# Mutations at a nanobody interface with a Magnetospirillum aldolase

Target, an aldolase from Magnetospirillum (possibly a single domain): MDGPATRHDAKFSHDQDRAFRARIRAVRALGQWAAGRLGLAGAEAESYARSLVETDFELPGDDDVIARLMADLPAGSVGAEEIRLKLLSLIAEEEAGS

Starting nanobody (VHH, 117 residues): EVQLVESGGGLVQTGGSLRLSCTASGSISDFIATGWYRQVPGTQYELVAGIVSSGTIRYEDSVKGRFTISRDNAKNTLYLQMNSLKPEDTGMYYCAGYHFAEDTSSWGQGTQVTVSS

In silico complex, binder last:
């Protein structure tokens, strides 16, 4: 049990915001990575990454994001496990760098 | 940076209703996603309800059918209508949003909801 200090509110807001941003930024980065594999650049890559972030917000978990990428990317070019591992590494990266 | 201010929390009996409001200092239509989060005492934070910019709405399973999220872009306000409240809904409720182009998040300070048995 934490001590009597009221830092729970401040720590809550900071930790909550950090986790919130880290997930979003990881999905954004995953979208940029996938956009590159699709040959998209500039505004088109940004639009793709934005739409992938929207997909992530629509349902909990990683499955919808992974399914979307499997459907979008050329058949056989990447596997679902590869995408899952990429997403996990990006989340870890964002949490460490935030 | 967009500021968010929650209101509408309070003390209510089991089975009662509350309506939370979240007013933004800027346009909420610029958020790619916005929603309500809560921390119930002794638990981790959880998404309660959210709206993505496409209009898709998501609810946490335990609130489906009882809570309704909505937004009024003209008033820059997000709402959470909470019906059939249970003691388990007690917690601090936060409004949050993410601005994709600026890569920034905004959080309110929270509004307390307490449901008595």

The site is largely helical, with one stretch running from target F12 to R28 and another from E46 to E58, followed by loop residues L59 and P60. It offers hydrophobic side chains (F20, I24, V53, F57) among arginines and acidic residues. Numbering is sequential along each chain, not by an antibody scheme, and all mutations are in the nanobody. Every structure, and every gain, loss or neutral effect described here, is calculated rather than measured.

## CDR2, CDR3 and the target helices

Round 1 introduces T56G/Y98F into the starting design, and the predicted effect is positive. In CDR2, G56 gives up the threonine's hydrogen bond to target E58 and only grazes that residue. In CDR3, F98 loses the tyrosine's hydrogen bond to target R28 but keeps F20 and I24 and adds packing against R21. Nanobody L47 also reaches target F57, and S54 gains hydrogen bonds to target E54. Better nonpolar packing may outweigh the lost bonds, although neither mutation is isolated. This design becomes the current lead.

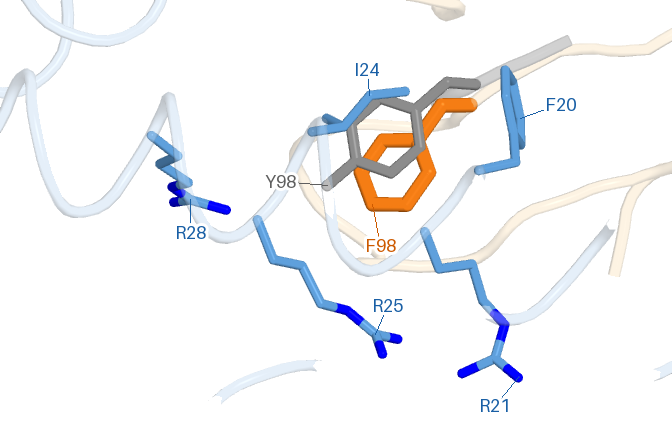
Y98F beside target F20, R21, I24, R25 and R28, with the old side chain gray, the new one orange and target residues blue. These views use one predicted model apiece and draw its polar contacts as dashes; the text goes by what most predictions agree on, which may be fewer bonds.

Round 2, D103V in CDR3, is predicted to boost binding. The aspartate forms a salt bridge and a backbone hydrogen bond with target R25, whereas valine packs against R21, I24 and R25. The nonpolar stems of arginines can serve as a packing surface, which may compensate for the lost charge pair. Framework Q44 and Y45 also gain contacts with target Q16. V103 is carried forward.

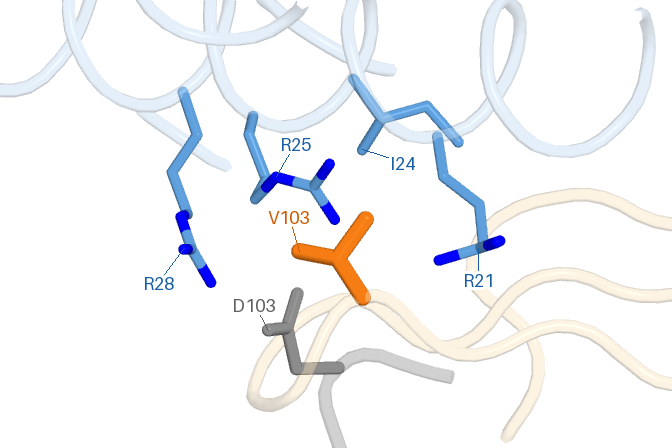
D103V with target R21, I24, R25 and R28.

## CDR1 and the surrounding contacts

In round 3, I32V/T34A leaves the modelled interface about as good as before. The shorter V32 retains the isoleucine's contacts with target R50 and E54 and also meets V53, while position 34 makes no consistent contact as either residue. The current lead is retained.

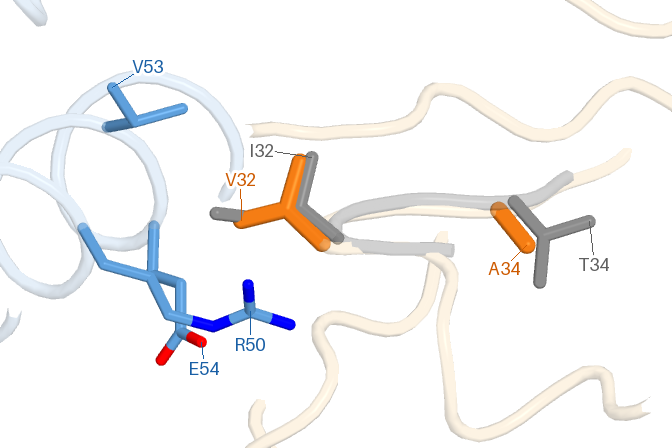
I32V/T34A with target R50, V53 and E54.

Round 4 tests T34A alone, and the predicted effect is neutral. Neither side chain engages the target steadily, which probably explains the indifference, although nanobody S53 loses a hydrogen bond to target E54. The mutation is not adopted.

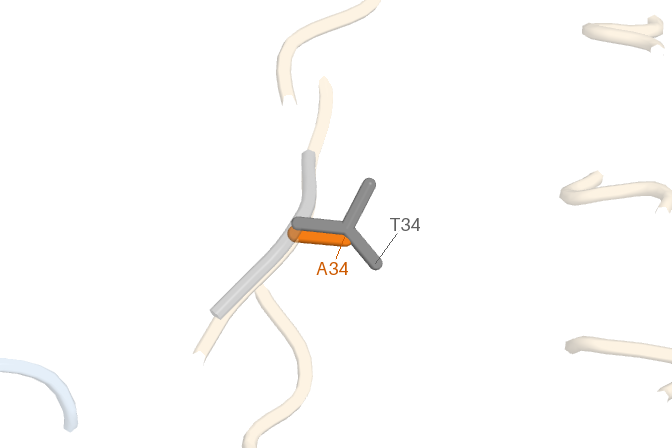
T34A, with no target residue near enough to be drawn.

With S53E/S54V/F100Y in round 5, the modelled interface deteriorates sharply. No reliable binding arrangement emerges, so only the former contacts can guide interpretation. Both CDR2 serines hydrogen-bond to target E54; glutamate would bring a like charge near it, and valine has no hydroxyl to offer. F100 of CDR3 lies against target R28, A49, R50 and V53, where an added hydroxyl might fit poorly. Any of these could contribute, and the variant is dropped.

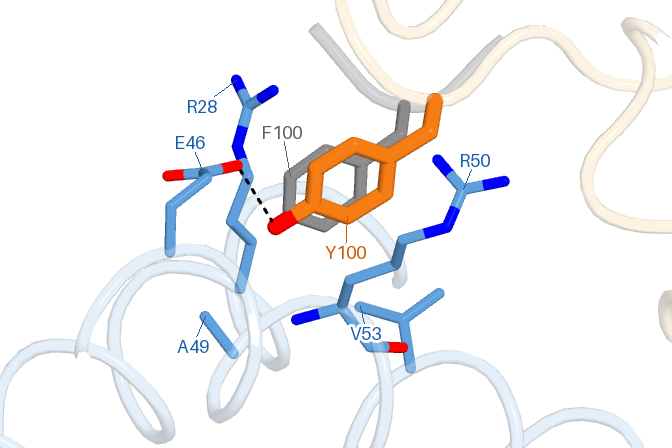
F100Y with target R28, E46, A49, R50 and V53.

Round 6, F98Y/F100K, is predicted to be severely damaging and is also discarded. The model cannot place this nanobody with confidence. Tyrosine 98 was accommodated in the starting design, so suspicion falls on K100, which would replace a ring with a positive charge between target R28 and R50. That explanation is not tested separately.

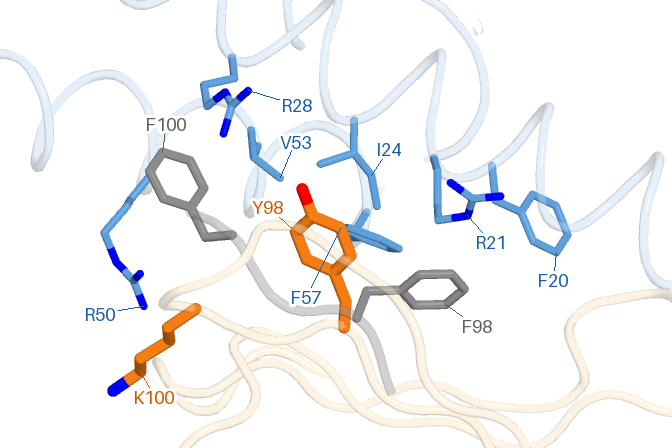
F98Y/F100K overlaid on the earlier design's pose, with target F20, I24, R28, R50 and V53 among the residues drawn.

A33V, in round 7, is predicted to be tolerated, with no clear gain. Valine rests against target F57 just as alanine does, so the extra bulk finds no new partner. The current lead is unchanged.

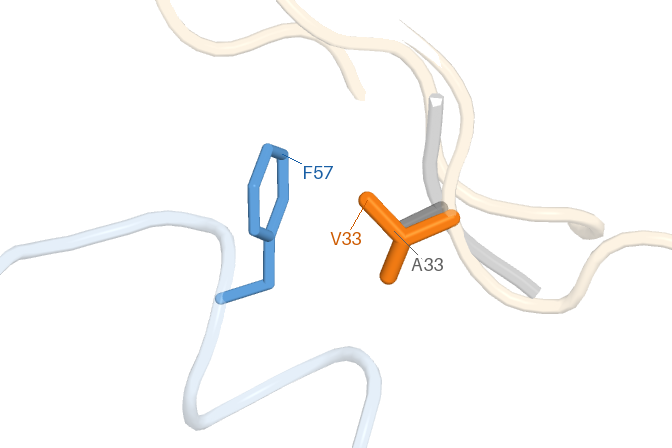
A33V beside target F57.

Round 8 combines A33V/T34A/V103D, and the modelled interface improves. V33 now contacts both target F20 and F57, and A34 lightly brushes F57. The restored D103 trades packing on target R21 and I24 for salt bridges with R25 and R28 and a backbone hydrogen bond to R25. Nanobody S105 and W107 regain or add packing on target F20 and Q16, respectively.

Each CDR1 mutation was neutral alone, and valine previously outperformed aspartate at 103, so the benefit appears to depend on the combination. All three mutations enter the current lead.

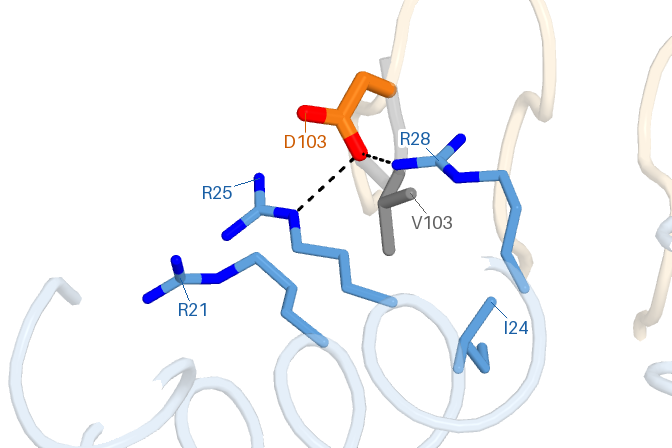
V103D with target R21, I24, R25 and R28.

## The CDRs around target F20, E54 and E58

For I32Y/S54H/F98L in round 9, the predicted effect is strongly negative. No dependable pose is obtained. Tyrosine could crowd the place where I32 meets target R50, V53 and E54, histidine could disturb the serine's bonds to E54, and leucine removes the ring lying against F20, R21 and I24. This round cannot separate those possibilities, and none of the mutations is kept.

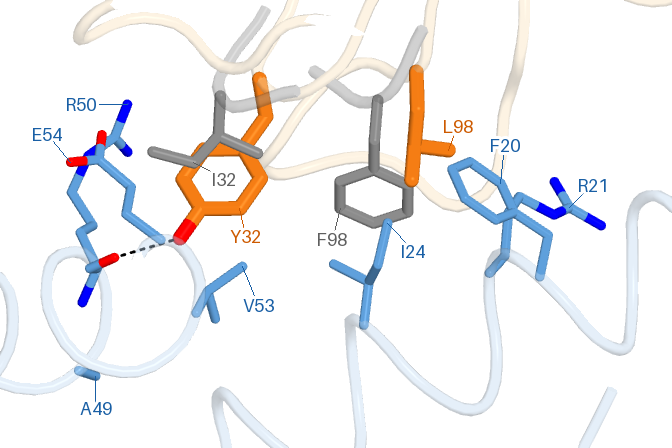
I32Y/F98L with target F20, R21, I24, R50, V53 and E54.

Round 10 places V52K in CDR2 and is predicted to diminish binding. Valine packs against target E54, F57 and E58. Lysine keeps the E54 and F57 contacts and forms a salt bridge with E58, while nanobody R58 loses its contact with target L59. An exposed charge pair may be a poor exchange for the fit of a compact, branched side chain. V52 stays.

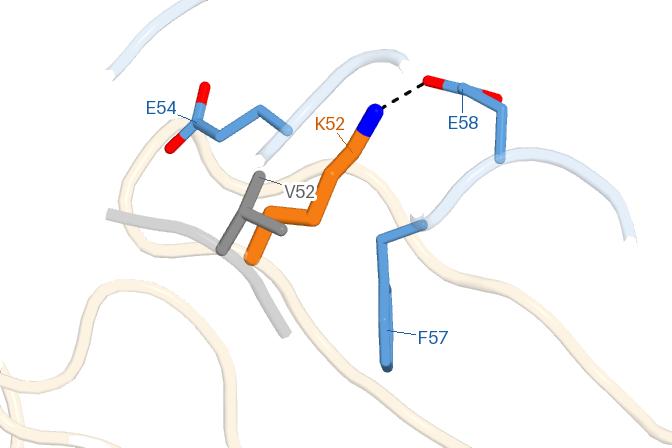
V52K with target E54, F57 and E58.

In round 11, I32V/S54G has essentially no predicted effect and is not taken up. V32 holds on to target R50 and V53 but no longer reaches E54. G54 loses the serine's side-chain hydrogen bond to target E54 while preserving the backbone one, suggesting that the hydroxyl is dispensable here.

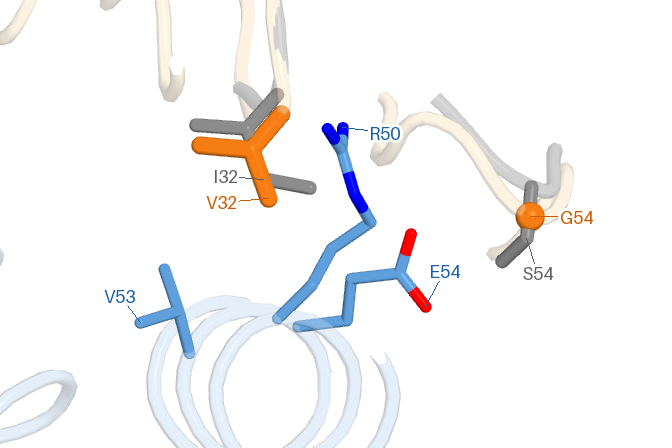
I32V/S54G with target R50, V53 and E54.

S53F, in round 12, is predicted to be tolerated without benefit. The serine's hydrogen bonds to target E54 disappear, and the phenylalanine makes only marginal contact with it. The contacts do not explain why this loss costs so little. The current lead keeps S53.

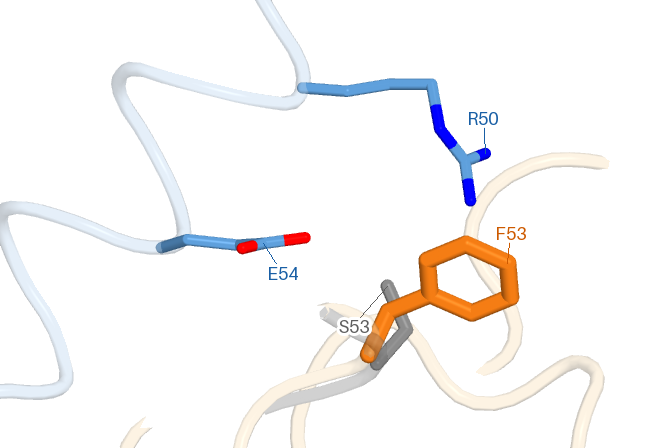
S53F with target R50 and E54.

Round 13 introduces V33F/F98E/S105Y, which is predicted to diminish binding greatly. The complex has no credible modelled arrangement. In the current lead, all three positions touch target F20, and S105 also hydrogen-bonds to D17. Larger rings at 33 and 105 could overfill this region, while glutamate at 98 would put a charge against hydrophobic F20 and I24. The variant is set aside with the cause unresolved.

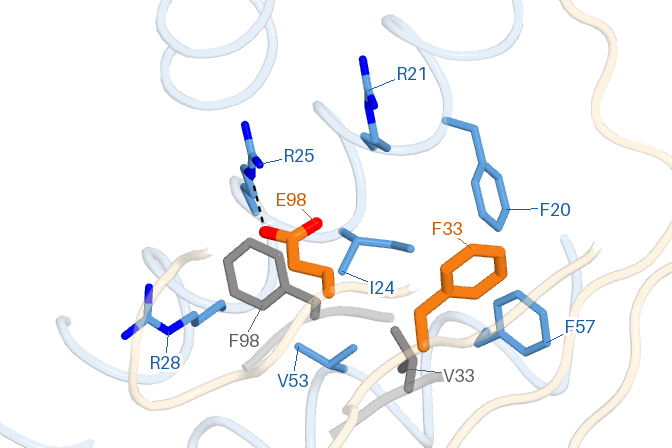
V33F/F98E with target F20, R21, I24, V53 and F57 among the residues drawn.

The modelled interface deteriorates with S54Y/G56N in round 14. Y54 packs against target E54 but loses both the backbone and side-chain hydrogen bonding of the serine. N56 hydrogen-bonds to and packs against target E58, which glycine scarcely reaches. This CDR2 turn may prefer small residues, though the two mutations cannot be judged individually. Neither is retained.

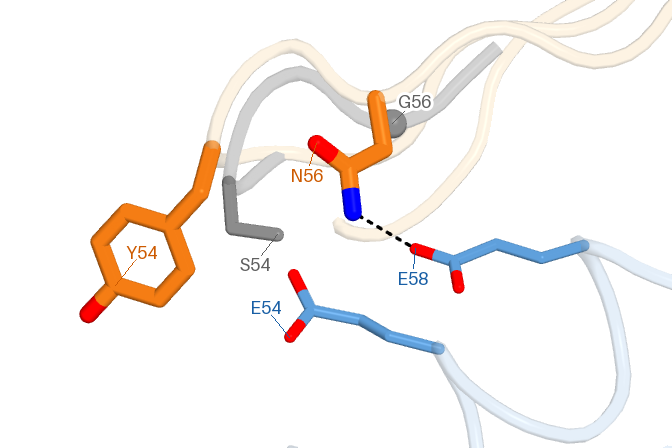
S54Y/G56N with target E54 and E58.

Round 15, V52T, is predicted to be neutral. Threonine, similar in shape to valine, preserves packing against target E54, F57 and E58 and adds a hydrogen bond to E58. Alongside V52K, this suggests that shape matters more here than a polar link to E58. The current lead stands.

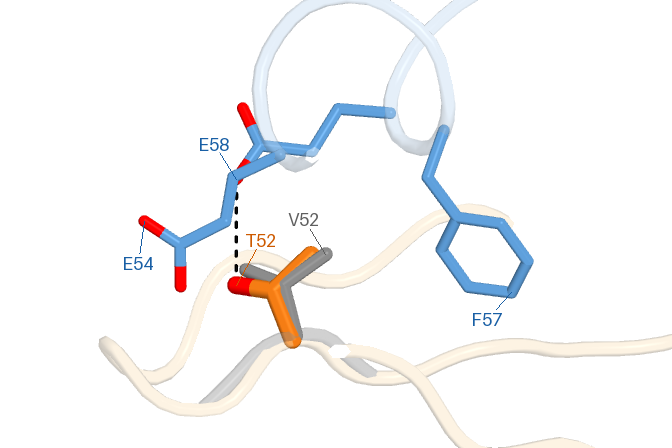
V52T with target E54, F57 and E58.

## CDR3 against target F20

In round 16, A96P is predicted to be damaging. Both residues contact target F20, but framework L47 loses its packing on target F57. Proline removes a backbone NH and restricts the chain, so it may distort the base of CDR3; the direct contact alone offers no explanation. A96 is kept.

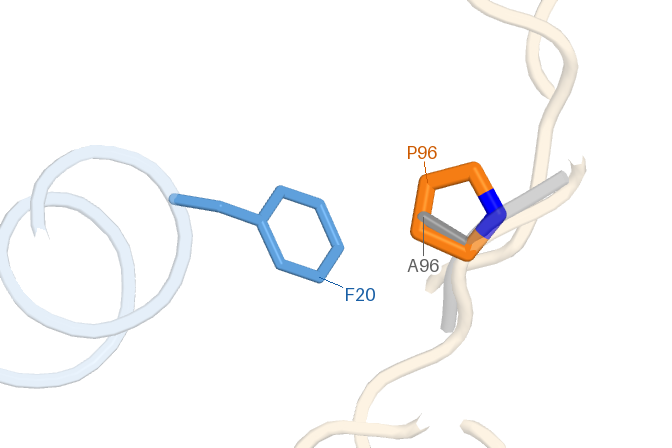
A96P beside target F20.

Round 17 tests F98L alone, and the predicted effect is strongly negative. With the ring that packs against target F20, R21 and I24 replaced, the model finds no trustworthy pose. Hydrophobicity alone appears insufficient, and a broad aromatic face is probably needed. This mutation could by itself account for round 9. It is not adopted.

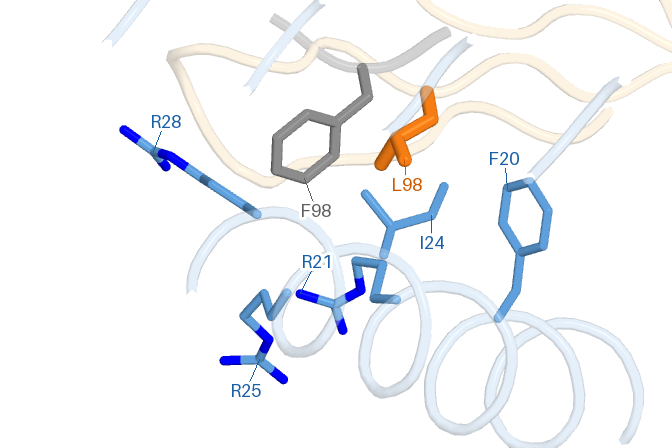
F98L with target F20, R21, I24, R25 and R28.

## The interface as a whole

The best design is that of round 8, carrying A33V/T34A/T56G/Y98F, with D103 as at the start. Its interface is modelled with confidence and is predicted to be far better than the original.

Final nanobody: EVQLVESGGGLVQTGGSLRLSCTASGSISDFIVAGWYRQVPGTQYELVAGIVSSGGIRYEDSVKGRFTISRDNAKNTLYLQMNSLKPEDTGMYYCAGFHFAEDTSSWGQGTQVTVSS

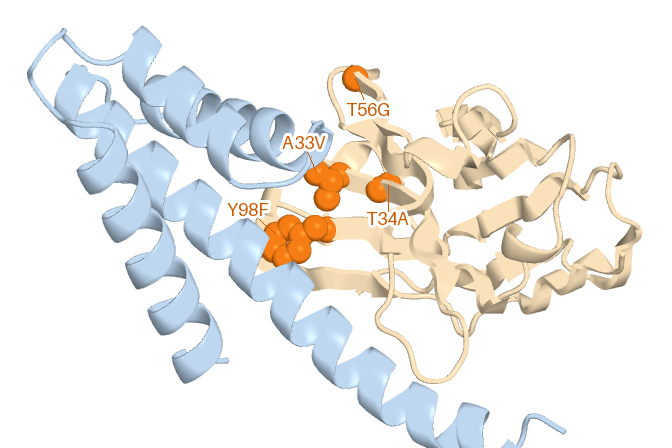
The whole final complex, with the target pale blue, the nanobody pale orange and side chains that differ from the start as orange spheres.

The predictions favor nonpolar coverage of target F20, I24 and F57. An aromatic residue at nanobody position 98, phenylalanine in the best design, has the clearest support. V33, Y37, A96, S105 and W107 also surround target F20, while V33, L47 and V52 cover F57. I32 and F100 lie against target R50 and V53; valine can serve at 32, whereas F100 was replaced only in combinations, all unfavorable.

Around this core, the predictions favor a compact, branched residue at 52 and small residues at 54 and 56, with backbone hydrogen bonding from 54 to target E54. Position 53 is more permissive. Position 103 can meet the target arginines through valine packing or aspartate salt bridges, depending on the other mutations present.

The models argue against leucine at 98, proline at 96 and lysine at 52 and, less directly, against charge at 98 or 100 and added bulk around target F20. On this surface, an extra hydrogen bond or salt bridge does not by itself bring a predicted gain in binding.